Fitting an antibody to a helix and loop of a mechanosensitive channel

This site on a small-conductance mechanosensitive channel from Pseudomonadota poses a mixed chemical problem: its helices set greasy side chains beside glutamate and histidine, while the adjoining loop offers polar groups that need partners once water is displaced. Every structure here is computed, and every effect on binding comes from a model's assessment of the interface, not from measurement.

Target: MVIPNRKIVGEILHNYGPIRQLNIVVEVAYGTDINVTLGLIAEILHASSRVLQNPAPVCGVSRLAESGIAISITPWVNVPDYVAAVNEVNKTILERFSAHGIVIPVPQREVKMLG

Starting antibody Fv: VH: QVQLQQSGAELVKPGASVKLSCKASGYTFTDHKMYWVKQRPGQGLEWIGEINPDNSRTNFNEKFKSKATLTVDKSSSTAYMQLSSLTSEDSAVYYCTRDLVSEYWGQGTLVTVSA VL: DIQMTQSPASLSVSVGETVTITCRASENIYAALAWYQQKQGKSPQLLVYAAVFLADGVPSRFSGSGSGTQYSLKINSLQSEDFGSYYCQHYLHLPATFGGGTKLEIK

Predicted structure:
Amino acid sequence: MVIPNRKIVGEILHNYGPIRQLNIVVEVAYGTDINVTLGLIAEILHASSRVLQNPAPVCGVSRLAESGIAISITPWVNVPDYVAAVNEVNKTILERFSAHGIVIPVPQREVKMLG
Amino acid sequence: QVQLQQSGAELVKPGASVKLSCKASGYTFTDHKMYWVKQRPGQGLEWIGEINPDNSRTNFNEKFKSKATLTVDKSSSTAYMQLSSLTSEDSAVYYCTRDLVSEYWGQGTLVTVSA
Amino acid sequence: DIQMTQSPASLSVSVGETVTITCRASENIYAALAWYQQKQGKSPQLLVYAAVFLADGVPSRFSGSGSGTQYSLKINSLQSEDFGSYYCQHYLHLPATFGGGTKLEIK
Repeated sequence: MVIPNRKIVGEILHNYGPIRQLNIVVEVAYGTDINVTLGLIAEILHASSRVLQNPAPVCGVSRLAESGIAISITPWVNVPDYVAAVNEVNKTILERFSAHGIVIPVPQREVKMLG
Repeated sequence: QVQLQQSGAELVKPGASVKLSCKASGYTFTDHKMYWVKQRPGQGLEWIGEINPDNSRTNFNEKFKSKATLTVDKSSSTAYMQLSSLTSEDSAVYYCTRDLVSEYWGQGTLVTVSA
Repeated sequence: DIQMTQSPASLSVSVGETVTITCRASENIYAALAWYQQKQGKSPQLLVYAAVFLADGVPSRFSGSGSGTQYSLKINSLQSEDFGSYYCQHYLHLPATFGGGTKLEIK
């Protein structure tokens, strides 16, 4: 966003309500089909009425983490929708991943008993 | 039970406008975007545009941006599509759908543009 | 815009045969792909979403597969009620576009 000066910025924020980017990260188990998972996330983001399609949502693998693969999900919403959108998207991800067998892992530890 | 009931067939002259309706029931109208799809004989399916019933925001396929106008009436849970400056290329069946990837389609409205 | 090229355009087959319909996207769509069935005179019905998941009530003889730019719908042991037209749709981003369709006819 370009900020021309303080007066114009104040009027723009008041009149247009700025957009804000969500920063949702979900981990999935190693061995998960990532392309299918990204396709399911695309469906979820299009179905969410609060998610803006311009700017286009960005989603992808952001990290190979200790217990799983981190997927970053960074759509845009209008500022008044921020909390509702975070809640709705997180809830929908949990429901849809469970329904489709996509595992959100628990912390993993390998334990060897010494004897 | 989710239902989308569309208005009846239209026979219209070139250059005229037509307004199609899609009445939704069985779900909270403002929780889901409404989509419109065109099907000409032998031409397959084309996505026209979407409307968010909660705030009336729209996105259009660029091909249809000057052809179609999308509106909603929250009190009657009804979505509308107006097609303007009709030509023979606009003769088609028009569907409304709930959500972009949709289990729920209206029954279709046949529009015939004839001199 | 992402273009979807669907093949074959038509196919004449007998009940009991196995059929494969393909869709090629002009760029990677990351499995953001749906398949629809449309019987004559009816609205399209969702068969598959996210390339591989069957919609509720769809018989297990249907299966979707593919990744990247190449996707397929397979119908095992075709039944008489399976004849009609089939369409793929990408929904990675807007505009969501459809393939040209495949008409499946009785031989």

Numbering runs sequentially along each chain. Antibody residues are marked heavy or light; the others belong to the target.

1. Heavy D31 grazes S49, light F53 covers V36 and H100, light H93 skims H46, and light Y91 lies against E43 with its backbone hydrogen-bonded to H46. What follows from heavy D31G with light F53L, Y91K and H93S? The variant underperforms the start in silico and cannot be placed reliably. Losing two aromatic contacts may matter, but four substitutions share the blame.

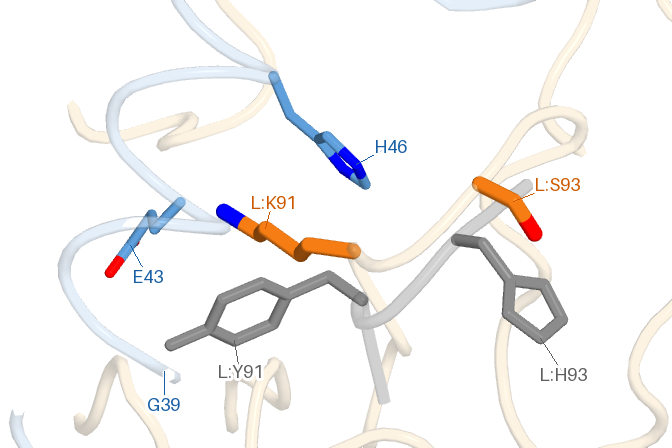
Light Y91K and H93S near target G39, E43 and H46, with old side chains gray, new ones orange and target residues blue. In every panel, a dashed line is a polar contact in that particular model; the discussion ignores those that don't recur across predictions.

2. Heavy L100 rests on H46; light Y30 meets L38 and hydrogen-bonds to G39, backbone to backbone. How do heavy L100F and light Y30F fare? They roughly match the start, which remains the running best. Both phenylalanines keep those contacts, and heavy V101 now reaches E43. The tyrosine hydroxyl appears dispensable.

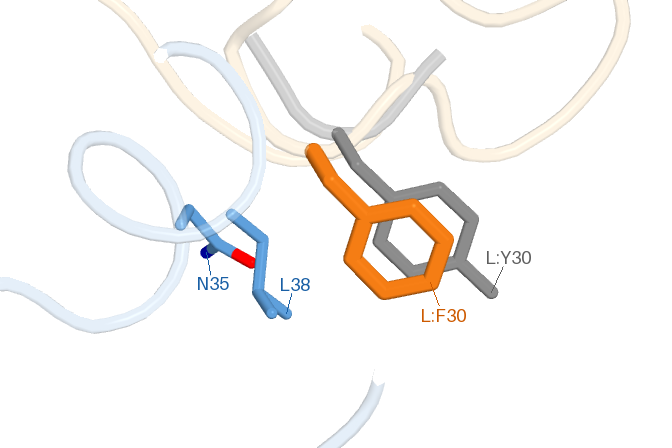
Light Y30F beside target N35 and L38.

3. Heavy T30 brushes S49, and light V52 touches V36. Does this step, heavy T30S with light V52I, make a difference? The prediction is essentially unchanged, and neither is kept. Serine makes no lasting contact, while isoleucine still meets V36, suggesting that its extra carbon adds little.

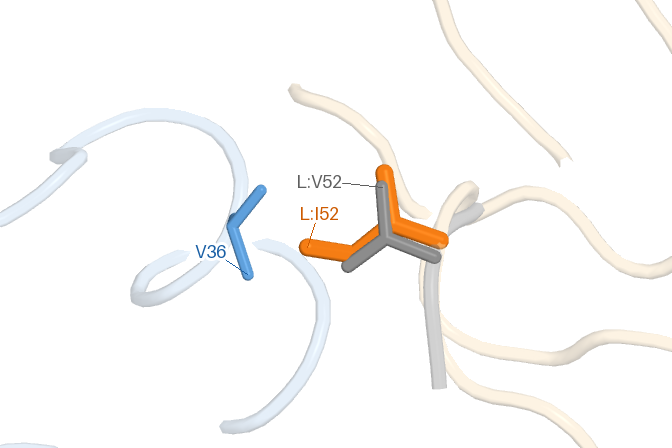
Light V52I beside target V36.

4. What if light Y30R and Y91N replace the rings against L38 and E43? The pair underperforms computationally, leaving the binding mode uncertain. Backbone hydrogen bonds remain chemically possible, so lost ring packing is a plausible cause.

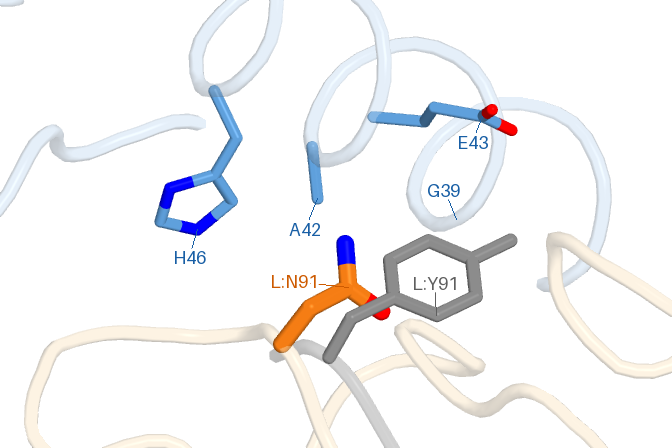
Light Y91N near target G39, A42, E43 and H46.

5. Can histidine stand in for the rings on L38 and on V36 and H100, through light Y30H and F53H? This variant underperforms by a wide margin, with no dependable placement. Histidine is aromatic but smaller and more polar, probably a poor cover for leucine and valine.

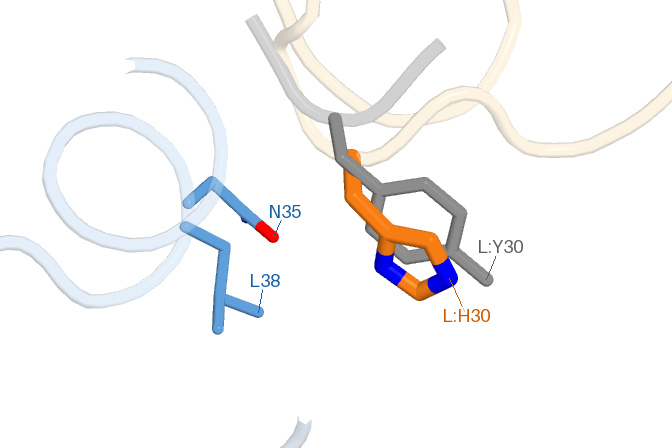
Light Y30H near target N35 and L38.

6. Heavy K33 lies along S49, and light Y91 along E43. What do heavy K33T and light Y91R bring? In silico they fall far below the running best, and the complex is unresolved. Threonine may be too short to reach the loop, and a possible salt bridge between arginine and E43 does not rescue the pair.

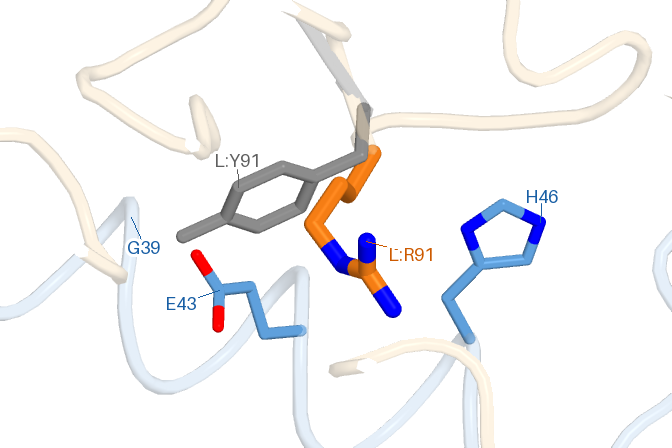
Light Y91R near target G39, E43 and H46.

7. Heavy V101 has no persistent contact, whereas framework residue light Y49 touches E43 and H100 and hydrogen-bonds to the latter. How about heavy V101E with light Y49T? The modelled design underperforms heavily and finds no clear fit. Threonine likely cannot span the gap to H100, and the new glutamate could repel E43.

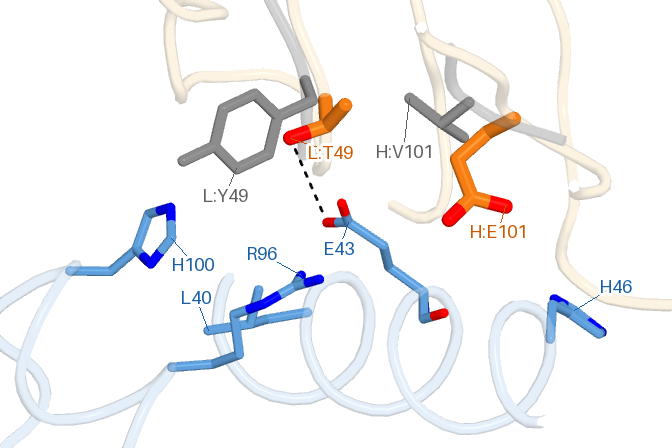
Light Y49T and heavy V101E near target L40, E43, H46, R96 and H100.

8. Heavy E50 only grazes Q53, as light A32 does G39 and A42. What happens with heavy E50S and light A32P? They greatly underperform in silico, giving no trustworthy arrangement. Such faint contacts do not explain this, though proline might distort the loop carrying light Y30.

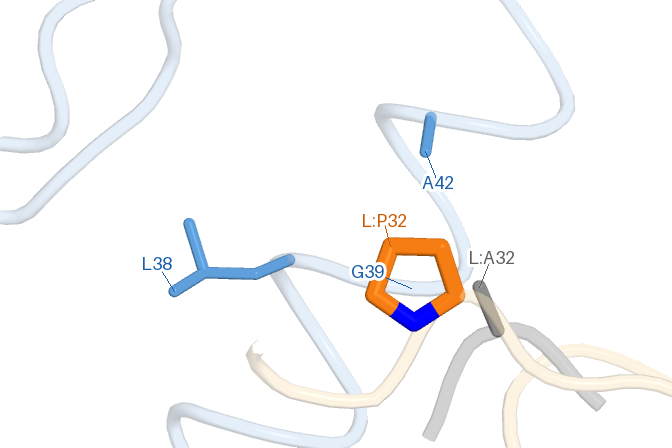
Light A32P near target L38, G39 and A42.

9. Heavy D31 sits at the edge of S49, and light F53 spans V36 and H100. Where do heavy D31W and light F53I lead? To a steep computed decline and a doubtful pose. Isoleucine is greasy but lacks a flat face for H100; alternatively, tryptophan may crowd the loop.

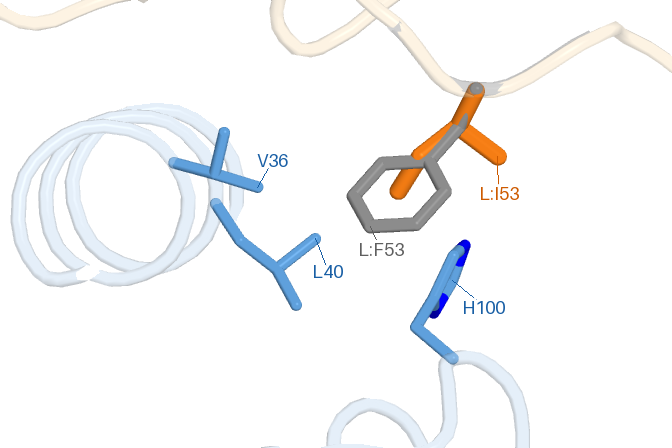
Light F53I, overlaid on the earlier design's pose, with target V36, L40 and H100.

10. Heavy R57 lightly touches L52 and N78, while heavy V101 has no steady partner. What comes of heavy R57Q and V101I? The pair strongly outperforms in silico and becomes the running best. Glutamine hydrogen-bonds to N78, and isoleucine reaches E43 and H46. The heavy D31 backbone gains a bond to S49 and light Y91 one to the G39 backbone, although light L92 loses its bond to H46. Amide pairing and fuller packing could both contribute.

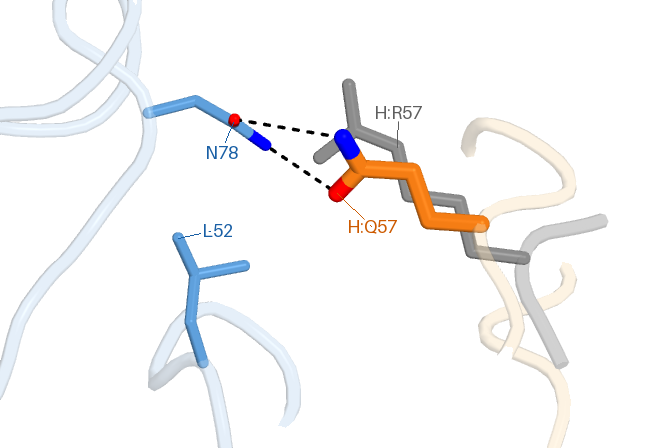
Heavy R57Q beside target L52 and N78.

11. Heavy K33 now contacts S49 and bonds to the V51 backbone; light L94 leans on Q53. How do heavy K33R and light L94I compare? They outperform the running best computationally and are carried forward. Arginine bonds to the backbones of S48, S49 and V51 and lies against S49 and Q53, which isoleucine also touches. Heavy E50 settles on Q53 and light L92 regains its bond, while the N78 bond and the packing of heavy I101 and light Y91 on H46 lapse. Arginine's several donors probably suit the loop's carbonyls, though its effect is not isolated.

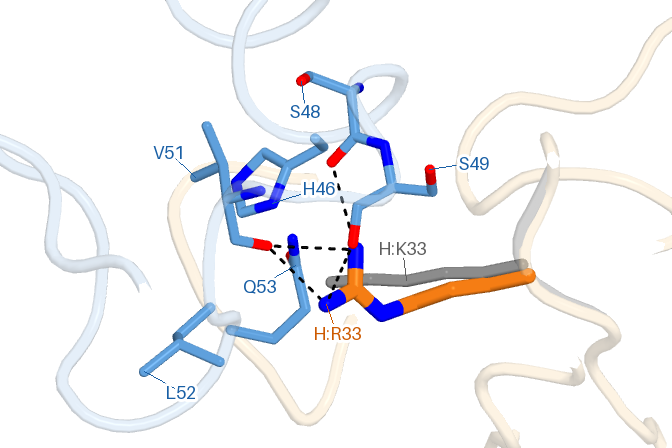
Heavy K33R among target H46, S48, S49, V51, L52 and Q53.

12. Heavy E50, L100 and I101 rest on Q53, H46 and E43 respectively, and light H93 skims H46 and A56. What of heavy E50T, L100F and I101V with light H93Y? This set outperforms in silico, becoming the running best. Phenylalanine and valine keep their predecessors' partners, tyrosine stays peripheral, and threonine eases away from Q53, which gains a hydrogen bond from heavy Y35. Shortening heavy 50 may make room for that bond, although E50S brought no gain alongside proline in step 8.

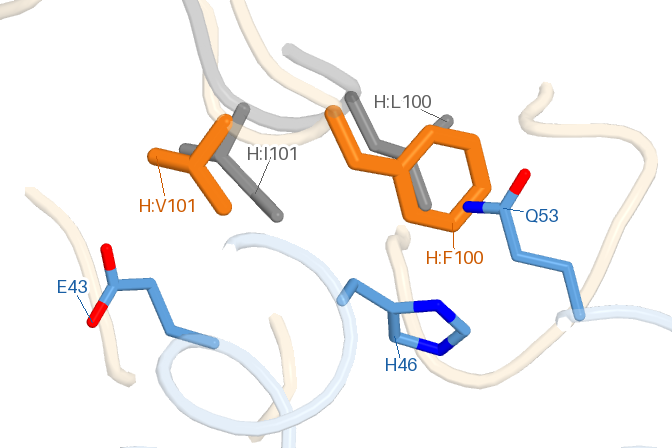
Heavy L100F and I101V near target E43, H46 and Q53.

13. Heavy R33 bonds to the S49 and V51 backbones, and light A50 fits against G39 and L40. What is the effect of heavy R33N with light A50F? The model has them underperforming severely, without a settled complex. Asparagine lacks arginine's reach, and phenylalanine probably collides with the helix.

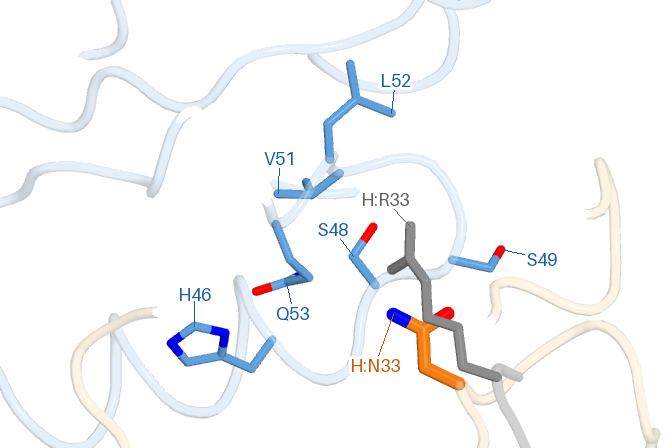
Heavy R33N near target H46, S48, S49, V51, L52 and Q53.

14. Heavy Y35 bonds to Q53, heavy Q57 brushes L52 and N78, heavy D99 grazes A47, and light F53 covers V36 and H100. How does the design take heavy Y35Q, Q57S and D99I with light F53Q? It underperforms sharply in silico, and its position is unclear. Losing either ring could be responsible, as could the other substitutions.

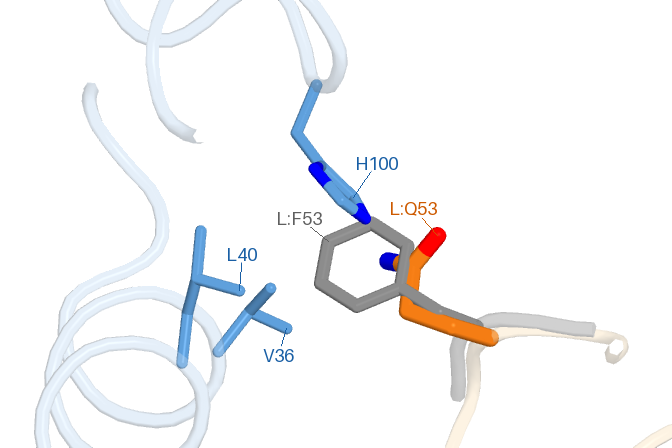
Light F53Q near target V36, L40 and H100.

15. Heavy T30 borders S49, heavy R33 holds the loop, heavy F100 meets H46, and light Y49 bonds to H100. What results from heavy T30N, R33V and F100S with light Y49Q? Predicted performance falls far short of the running best, with no credible docking. Shortening three contacting side chains likely weakens several parts of the interface together.

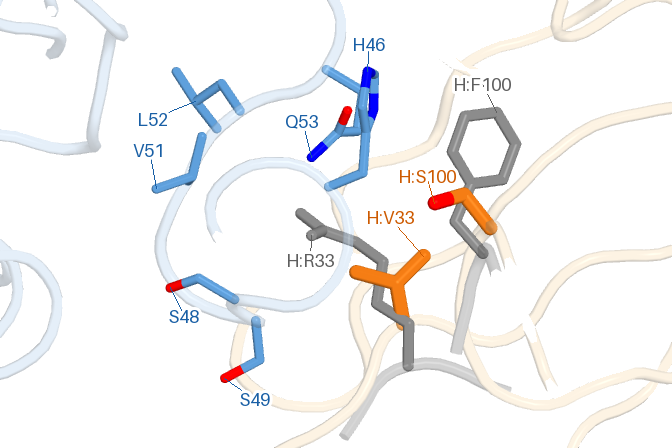
Heavy R33V and F100S near target H46, S48, S49, V51, L52 and Q53.

The best design overall comes from step 12. It carries heavy K33R, E50T, R57Q and L100F with light H93Y and L94I, far outperforms the start in silico, and has a confidently predicted interface.

Final design: VH: QVQLQQSGAELVKPGASVKLSCKASGYTFTDHRMYWVKQRPGQGLEWIGTINPDNSQTNFNEKFKSKATLTVDKSSSTAYMQLSSLTSEDSAVYYCTRDFVSEYWGQGTLVTVSA VL: DIQMTQSPASLSVSVGETVTITCRASENIYAALAWYQQKQGKSPQLLVYAAVFLADGVPSRFSGSGSGTQYSLKINSLQSEDFGSYYCQHYLYIPATFGGGTKLEIK

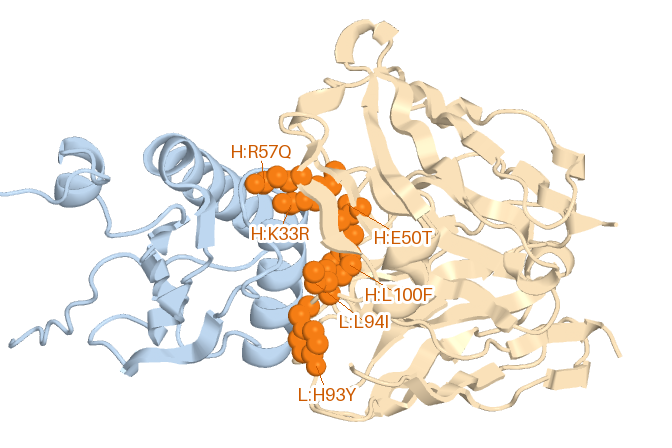
The final complex, with the target pale blue, the antibody pale orange and side chains that differ from the start as orange spheres.

What does this target want? Along its helices, the predictions favor aromatic cover: tyrosine or phenylalanine at light 30 for L38, tyrosine at light 91 for A42 and E43, tyrosine at light 49 for H100, and phenylalanine at light 53 for V36 and H100. They also favor leucine or phenylalanine at heavy 100 against H46, valine or isoleucine at heavy 101 against E43, and a small light 50 facing G39. In the loop, they favor hydrogen-bond partners: arginine at heavy 33 for the S49 and V51 backbones, heavy N52 for S49, and heavy Y35 for Q53.

The predictions argue against replacing those light-chain rings with aliphatic, polar or charged side chains, shortening heavy 33, adding acid near E43, enlarging light 50 or putting proline at light 32. Every step combines substitutions, so each single-position preference remains an inference.